# Side-chain substitutions in a nanobody designed against an archaeal DUF4332 protein

The binder covered a surface formed by a glycine-rich loop, the start of the helix that follows it, and a second loop and helix later in the chain. Lysine and arginine side chains made this patch largely positive, while tryptophan and isoleucine gave it a hydrophobic portion. The surface belonged to a DUF4332 domain-containing protein from a Candidatus Bathyarchaeota archaeon, and the sequence used may represent a single domain. All structures and outcomes described here were computed, and none was tested experimentally.

Target sequence: MEEEKPEVAAPKTFIELTKVKGIGPKWSERLRNAGVNSADELAKCNSKELAEKLGVSEKIVSRWIRNANEIVANK

Starting nanobody (VHH) sequence: QVQLQESGGGLVQAGGSLRLSCAASGSSISSYSIGWYRQAPGKQRELVAVIIDGDTSYADSVKGRFTISRDNAKNTVYLQMDSLRPEDTAVYYCNADFVSPDGAYYWGQGTQVTVSS

Backbone model:
């Protein structure tokens, strides 16, 4: 009798936002509310558009995007 | 875990200035994204200014009037508030964006800023 393995945990098909330097739990929640759910997604964002959506400077968002791209490139 | 204490609030007339302090203990503030938030009676808490990895950001309502800065030697973040308006009246809180062992954020008592006309 074969037993299918239960799904132990949701697969990590994306890199958590909190892995990005400068993003902790509070900023990750705000990013998720803005429709950005992973470092992979953040890496693809337009910095000006996301900065306007979050109400923060484009400098901060651009640095986040660069850091996200570095993490994505290393996987 | 970092612990934060706000101070420097008070009563000031419109057009005046105040400097708020957010003194940290337990850890270096250089490890955290630090923000100033405010809550006026009957309103939700809103972000006023934040310093993240050396970059700063401000709410539109305070740009050009408020300046956030960090002094790592004193383990303190400041909010310099110039050209104050009555609508800046609120309790001001500083907060760090980190995962505590219990997963919660602390919101201290804050510091009251009251701007009279």
């Amino acid at each position: 009798m074969e037993e299918e393995k239960p799904e132990v945990a949701a697969p990590k098909t994306f890199i958590e936002l909190t892995k990005v330097k400068g993003i902790g739990p509070k900023w990750s929640e705000r990013l998720r509310n803005a429709g950005v759910n992973s470092a992979d997604e953040l890496a693809k964002c337009n910095s000006k558009e996301l900065a306007e959506k979050l109400g923060v400077s484009e400098k901060i968002v651009s640095r986040w995007i660069r850091n996200a791209n570095e993490i994505v490139a290393n996987k | 875990q970092v612990q934060l204490q706000e101070s420097g609030g008070g009563l000031v007339q419109a057009g005046g200035s105040l400097r708020l302090s957010c003194a940290a203990s337990g850890s270096s503030i250089s490890s955290y994204s630090i923000g100033w938030y405010r809550q006026a009676p009957g309103k939700q808490r809103e972000l006023v200014a934040v310093i993240i990895d050396g970059d700063t950001s401000y709410a539109d309502s305070v740009k050009g009037r408020f300046t956030i800065s960090r002094d790592n030697a004193k383990n303190t973040v400041y909010l310099q508030m110039d050209s104050l308006r009555p609508e800046d009246t609120a309790v001001y809180y500083c907060n760090a964006d980190f995962v505590s062992p219990d997963g919660a954020y602390y919101w201290g008592q804050g510091t009251q800023v009251t701007v009279s006309s």

Residues are numbered sequentially along each chain, without an antibody numbering scheme. In the starting model, the binder's Asp97 in CDR3 hydrogen-bonded to the backbone of target Gly24, Lys26 and Trp27. In CDR2, Ile52 lay against target Gly22, Trp27, Ile60 and Trp64, Asp53 formed salt bridges with target Lys21 and Arg63, and Asp55 also paired with Arg63. Each step made one substitution in the incumbent, the best design up to that point, and was compared with it.

## CDR3 along the glycine-rich loop

In the first step, V99S in CDR3, computed binding went up, and the variant became the incumbent. Val99 had only grazed target Pro25, whereas Ser99 lay loosely along the target loop, near Thr18 and the stretch from Val20 to Gly24. Its binder neighbor Ser100 gained hydrogen bonds to the backbone of target Thr18 and a contact with Lys19. Removing the branched valine may have let CDR3 settle closer to the loop.

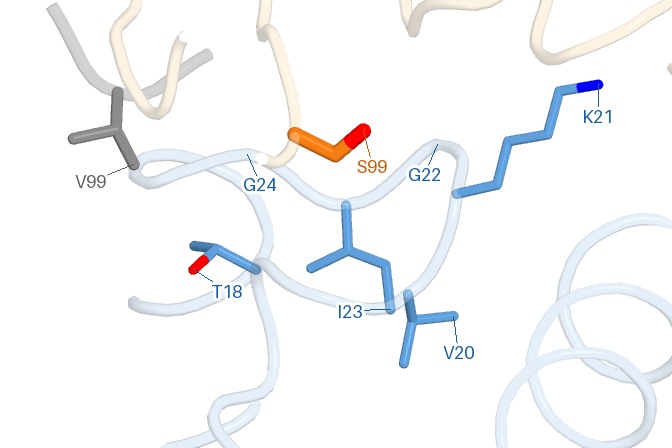
The V99S site beside target Thr18 and Val20 to Gly24, with the old binder laid onto the new pose; in the close-ups the old side chain is gray, the new one orange and the target's residues blue. Here and below, any dashes link polar atoms that lie close in one sampled model; some don't hold up in repeat predictions, and the text doesn't count them.

F98L, at the adjacent position, increased predicted affinity and was carried forward. Phe98 had made marginal contact with target Gly24 and Pro25, and Leu98 did the same while also approaching Ile23. So small a difference in contacts did not explain the gain.

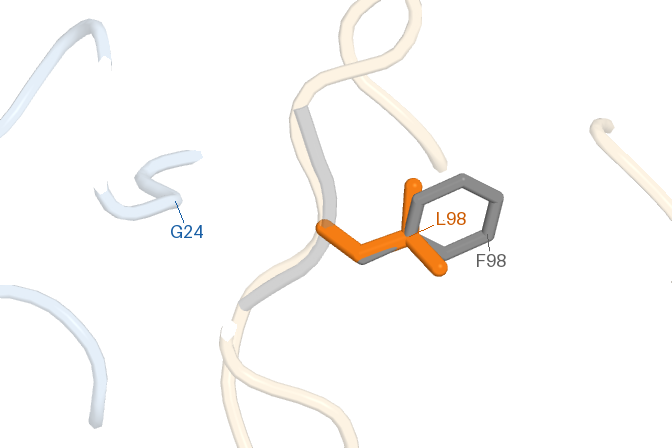
The F98L substitution near target Gly24.

G103N, farther along CDR3, left computed binding about the same, and the incumbent was retained. Gly103 had just reached target Pro25, while Asn103 rested against Thr18. The added contact brought no evident benefit with this polar side chain.

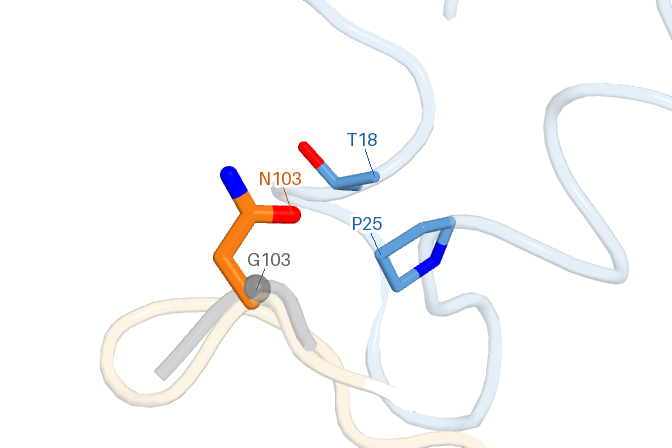
The G103N substitution with target Thr18 and Pro25.

## The region around target Trp27

With I52D in CDR2, predicted affinity decreased sharply, and the variant was discarded. In the incumbent, Ile52 sat against target Ile60 and Trp64. The variant could not be placed reliably on the target, so its contacts were unknown. A likely explanation was that aspartate removed hydrophobic packing and put a charge where shedding water would be costly, despite the many basic residues nearby.

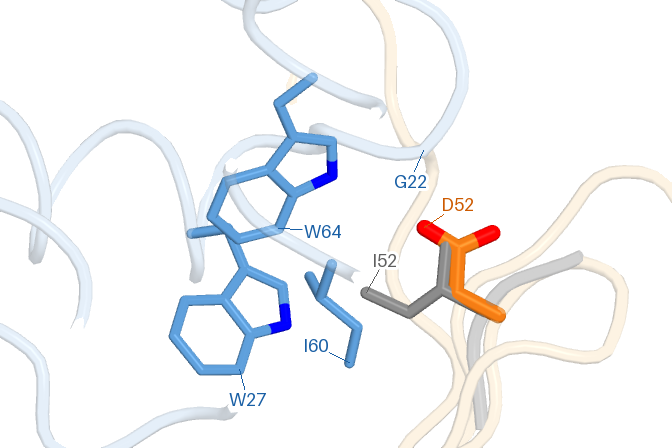
The I52D variant laid onto the earlier design's pose, with target Gly22, Trp27, Ile60 and Trp64.

D97Y in CDR3 underperformed in silico by a wide margin and was also set aside. Asp97 had fitted against target Gly24, Lys26 and Trp27 and hydrogen-bonded to their backbone, whereas the tyrosine variant yielded no trustworthy arrangement of the complex. These target residues lie where the loop turns into a helix. Backbone NH groups at the start of a helix lack partners within it, and a short carboxylate suits them well. Tyrosine probably could neither supply this cap nor fit the same space.

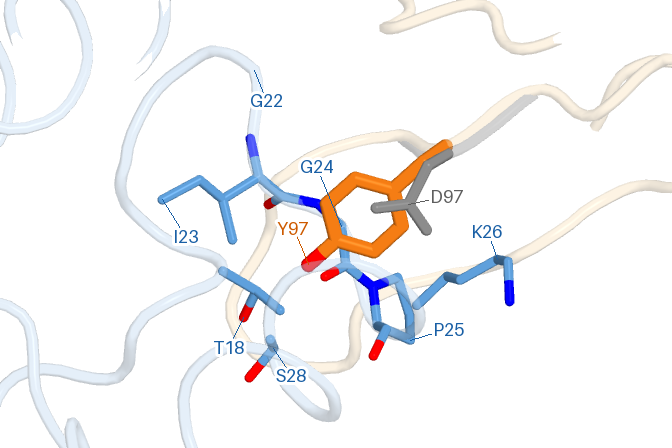
The D97Y variant laid onto the earlier design's pose, with target residues including Gly22, Gly24, Pro25 and Lys26.

S33R in CDR1 was predicted to be very harmful and was not kept. Ser33 had been in light contact with target Gly22 and Trp27, and the position of the arginine variant on the target remained uncertain. A long, positive side chain may have been too large for the site, repelled by the basic surface, or both. The step also showed that a residue with little contact was not necessarily free to change.

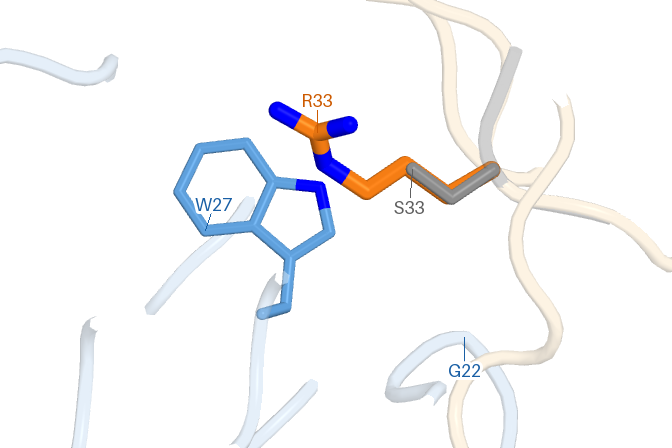
The S33R variant laid onto the earlier design's pose, with target Gly22 and Trp27.

## CDR3 beside target Thr18 and Pro25

The S100G variant outperformed the incumbent in silico and replaced it. Gly100 kept the main-chain hydrogen bond to target Thr18 but gave up the serine's additional bond to that backbone and its contact with Lys19. Elsewhere, binder Asp53 gained contact with target Lys21, and Ser99 with Ile23, while the framework's Tyr37 lost contact with target Lys26, and Val50 with Trp27. The useful interaction at position 100 appeared to be the main-chain bond, which the flexibility of glycine may have accommodated more easily.

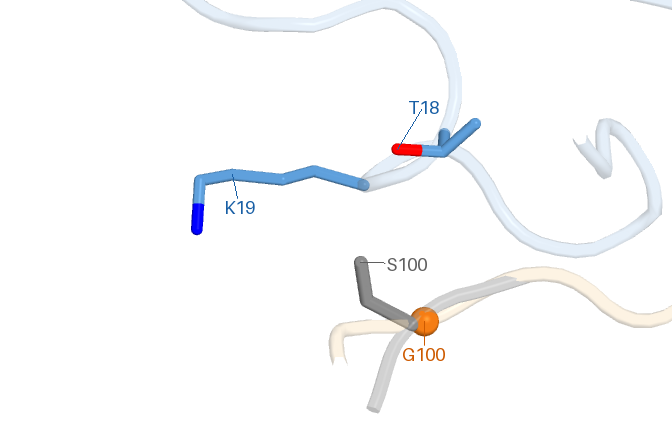
The S100G substitution beside target Thr18 and Lys19.

Y105E, near the end of CDR3, was predicted to be helpful and was adopted. Like the tyrosine, Glu105 lay against target Pro25 and Lys26, although it also brought its charge close to the similarly charged Glu29. Binder Tyr37 and Asn95 gained contact with target Lys26, and Asp97 with Pro25, while Ile52 lost contact with Gly22. No salt bridge to Glu105 was seen. The gain may have reflected general attraction to the basic surface, or a better fit around Lys26 once the ring was gone.

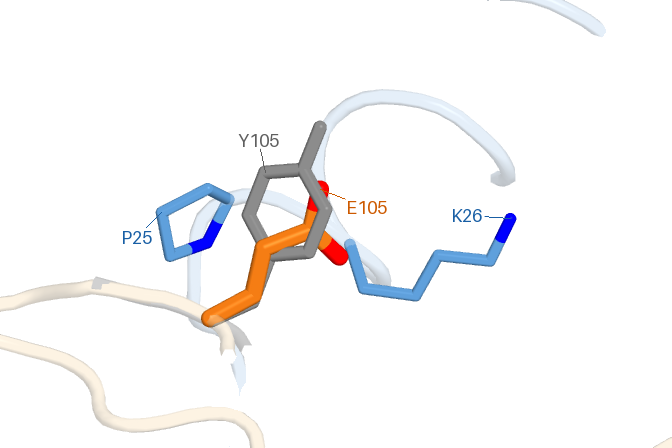
The Y105E substitution beside target Pro25 and Lys26.

After G103A, computed binding went up, and this variant became the incumbent. Where glycine had only skimmed target Pro25, Ala103 made contact with both Thr18 and Pro25. Asparagine had earlier reached Thr18 without benefit, which suggested that a nonpolar group touching the proline ring as well suited the site better. The two substitutions were, however, made in different incumbents.

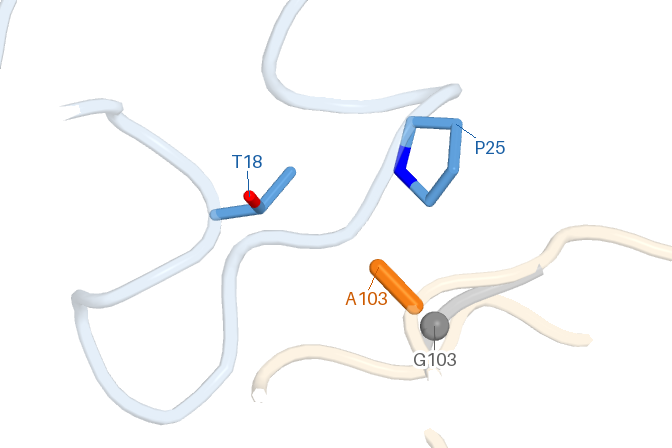
The G103A substitution with target Thr18 and Pro25.

## CDR2 and CDR3 at the target's loop and basic side chains

D53E in CDR2 left predicted affinity essentially unchanged, so aspartate stayed. Asp53 had formed salt bridges with target Lys21 and Arg63. The longer Glu53 still touched both residues but paired only with Lys21, suggesting that the bridge from this position to Arg63 was dispensable.

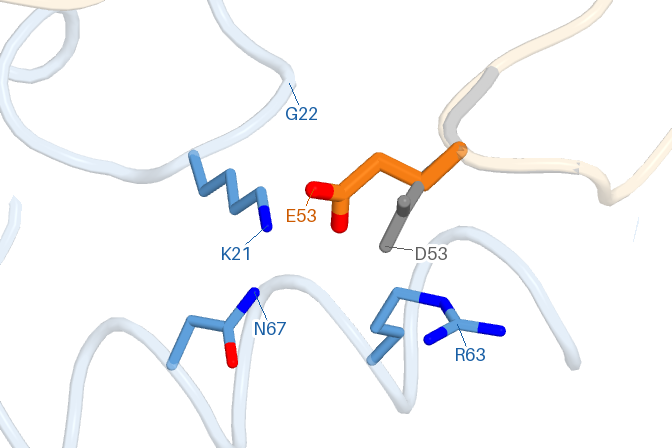
The D53E substitution with target Lys21, Gly22, Arg63 and Asn67.

With S99T in CDR3, computed binding went down, and serine was retained. By this stage Ser99 lay against target Lys21 and Ile23 and hydrogen-bonded to the backbone of Gly22. Thr99 kept the contacts with Lys21 and Ile23 but bonded instead to the backbone of Thr18, Val20 and Ile23, so a richer hydrogen-bond pattern did not give a better result. Threonine, like the original valine, branches at the beta carbon, and that shape may have fitted poorly here.

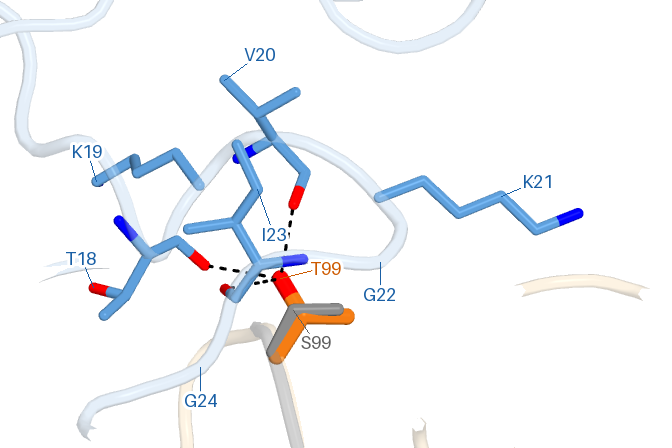
The S99T substitution beside the target stretch from Thr18 to Gly24.

G100D was predicted to be harmful and was not carried forward. Asp100 preserved the main-chain bond to target Thr18, added a further hydrogen bond to it, contacted Thr18 and Lys19, and formed a salt bridge with Lys19. However, binder Ser99 lost its bond to target Gly22 and its contact with Ile23, and Glu105 no longer lay near target Glu29. The new interactions seemed to come at the expense of the neighboring fit. Both serine and aspartate thus fared worse than glycine at position 100, despite touching more of the target.

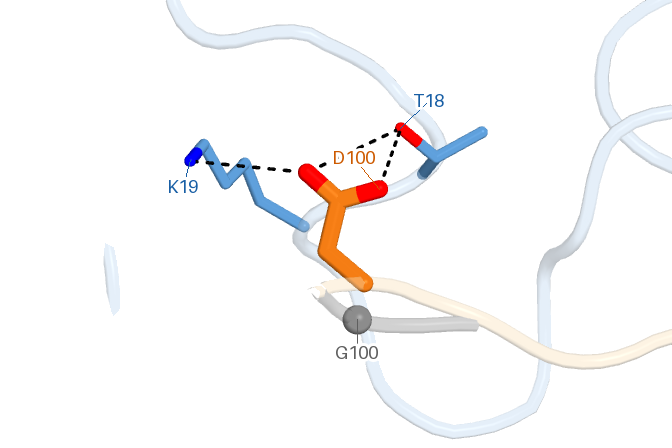
The G100D substitution beside target Thr18 and Lys19.

D55E in CDR2 was predicted to be harmless but offered no advantage, and the incumbent stood. Asp55 had contacted target Lys59 and Ile60 and formed salt bridges with Lys59 and Arg63. Glu55 touched all of these residues but kept only the bridge to Arg63. The long, flexible basic side chains of the target could plausibly adapt to either acid.

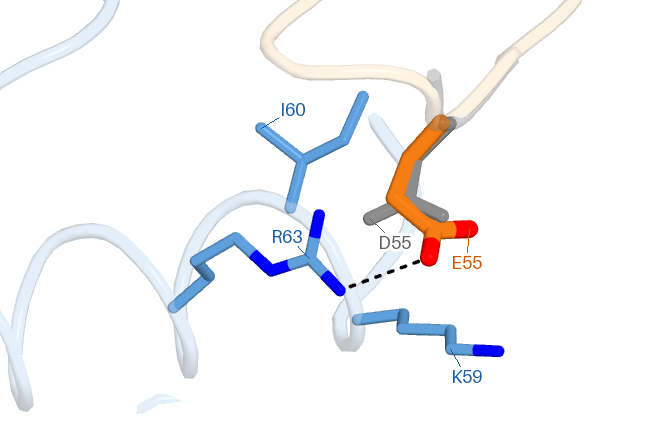
The D55E substitution with target Lys59, Ile60 and Arg63.

A103V in CDR3 performed on a par with the incumbent in silico and was not adopted. Val103 met target Thr18 and Pro25 just as alanine had, while binder Glu105 ceased to be close to target Glu29. The site accepted a larger nonpolar group, but a methyl group appeared sufficient.

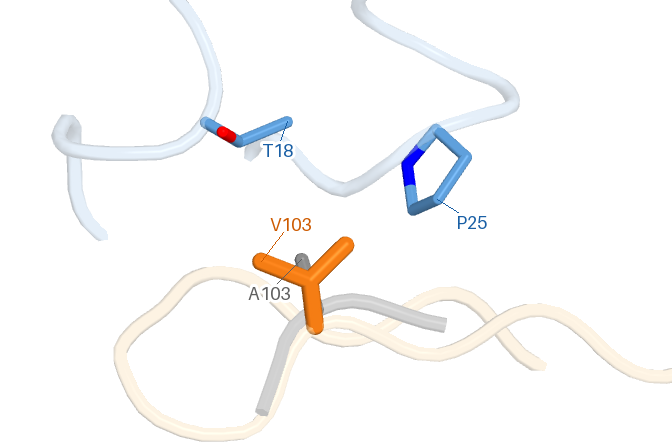
The A103V substitution with target Thr18 and Pro25.

S99H made little difference to computed binding, so serine remained. His99 retained the serine's hydrogen bond to the backbone of target Gly22 and its contacts with Lys21 and Ile23, and it also reached Val20. Tolerance of this ring argued against size alone as the problem with valine and threonine.

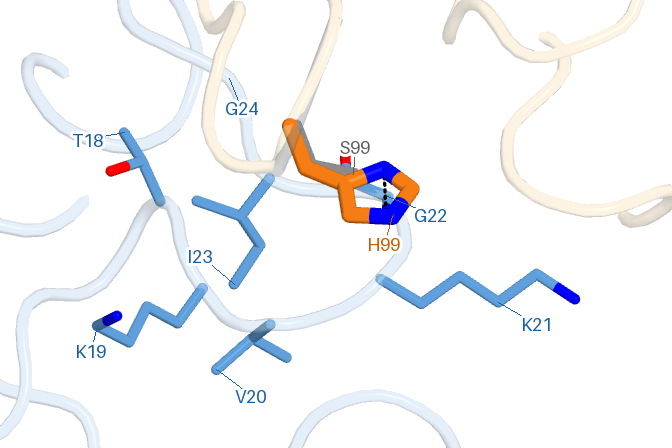
The S99H substitution beside the target stretch from Thr18 to Gly24.

S99Y likewise left predicted affinity about level, and the incumbent was unchanged. Tyr99 lay along target Val20, Lys21, Gly22 and Ile23 without the serine's hydrogen bond to Gly22. Broader contact may have compensated for the missing bond. Serine, histidine and tyrosine all lack a beta branch, consistent with branching being the unfavorable feature at this position.

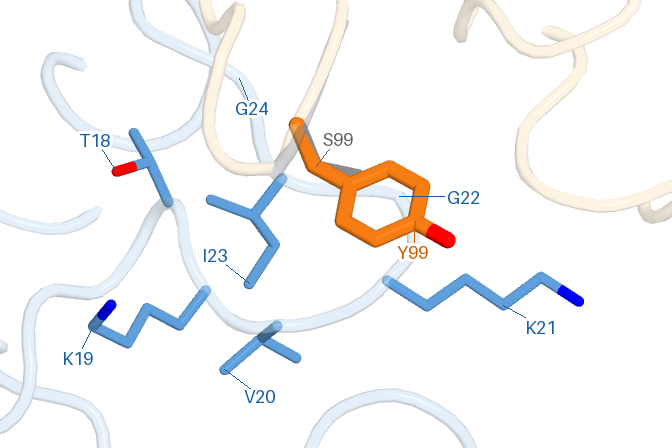
The S99Y substitution beside the target stretch from Thr18 to Gly24.

D53N in CDR2 was predicted to be neutral and was not kept. Asn53 still contacted target Lys21 and Arg63, but a hydrogen bond to the backbone of Lys21 replaced the aspartate's salt bridges. Binder Leu47 lost contact with target Arg30, and Asp55 with Ile60, and Glu105 was no longer near target Glu29. Together with the glutamate result, this suggested that a polar residue could serve at position 53 with or without a charge.

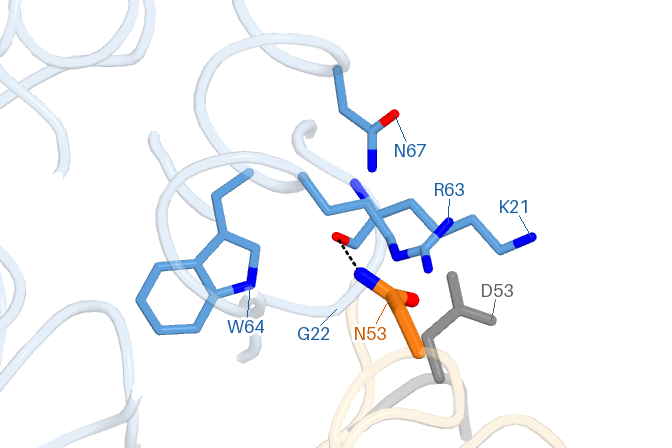
The D53N substitution with target Lys21, Gly22, Arg63, Trp64 and Asn67.

With A104G in CDR3, computed binding went down steeply, and alanine was retained. Both residues only brushed target Pro25, so the local contacts did not account for the loss. Elsewhere, binder Ser33 exchanged its hydrogen bond to the backbone of target Gly22 for one to Trp27. Binder Tyr37 and Thr56 gained hydrogen bonds to target Lys26 and Ser57, respectively, while Leu47 lost contact with target Arg30, and Ile52 with Trp27. These scattered changes suggested that glycine may have loosened CDR3 and shifted how the whole binder sat.

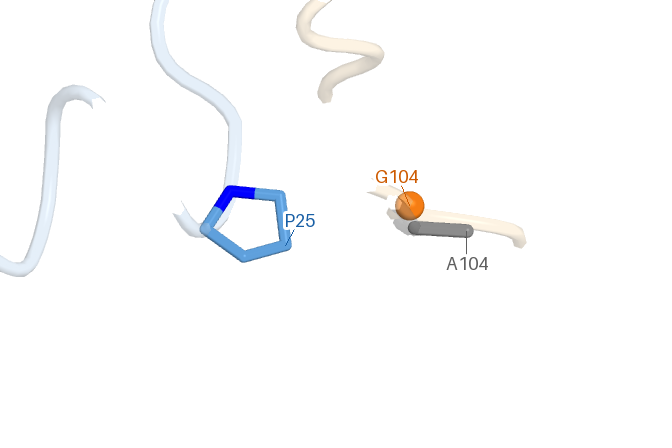
The A104G substitution near target Pro25.

## The interface as a whole

The best design was the incumbent established by G103A, which carried F98L, V99S, S100G, G103A and Y105E, all in CDR3. It far outperformed the starting nanobody in silico, and its interface was predicted with confidence.

Final nanobody sequence: QVQLQESGGGLVQAGGSLRLSCAASGSSISSYSIGWYRQAPGKQRELVAVIIDGDTSYADSVKGRFTISRDNAKNTVYLQMDSLRPEDTAVYYCNADLSGPDAAEYWGQGTQVTVSS

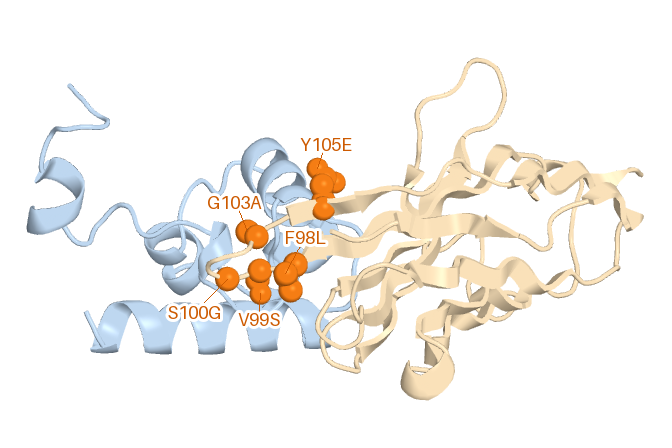
The whole final complex, with the target in pale blue, the binder in pale orange and the side chains that differ from the start as orange spheres.

The predictions favored a binder that kept Asp97 against the target backbone at Gly24, Lys26 and Trp27, a hydrophobic Ile52 against target Trp27, Ile60 and Trp64, and a small Ser33 beside target Gly22. Each was probed with only one drastic substitution, so milder alternatives remained untested. The final model also placed binder Tyr37, Asn95 and Trp107 against target Lys26, Leu47 against Trp27 and Arg30, and Ser57 against the target's Val56 and Ser57, though none of these positions was varied.

In CDR3, the predictions favored leucine over phenylalanine at 98, a residue without a beta branch at 99, and glycine at 100, bonding through its main chain to target Thr18. They also favored a small nonpolar side chain at 103 against target Thr18 and Pro25, alanine at 104, and glutamate over tyrosine at 105 beside target Lys26. Facing the target's basic side chains, CDR2 accepted aspartate, glutamate or asparagine at 53 and either acid at 55.

The computed results argued against a charge at the hydrophobic position 52, a bulky ring in place of Asp97, a large positive residue at 33, and glycine at 104. They also gave no support to adding hydrogen bonds or salt bridges at 99 and 100 when doing so disturbed the existing fit of CDR3 along the target's glycine-rich loop.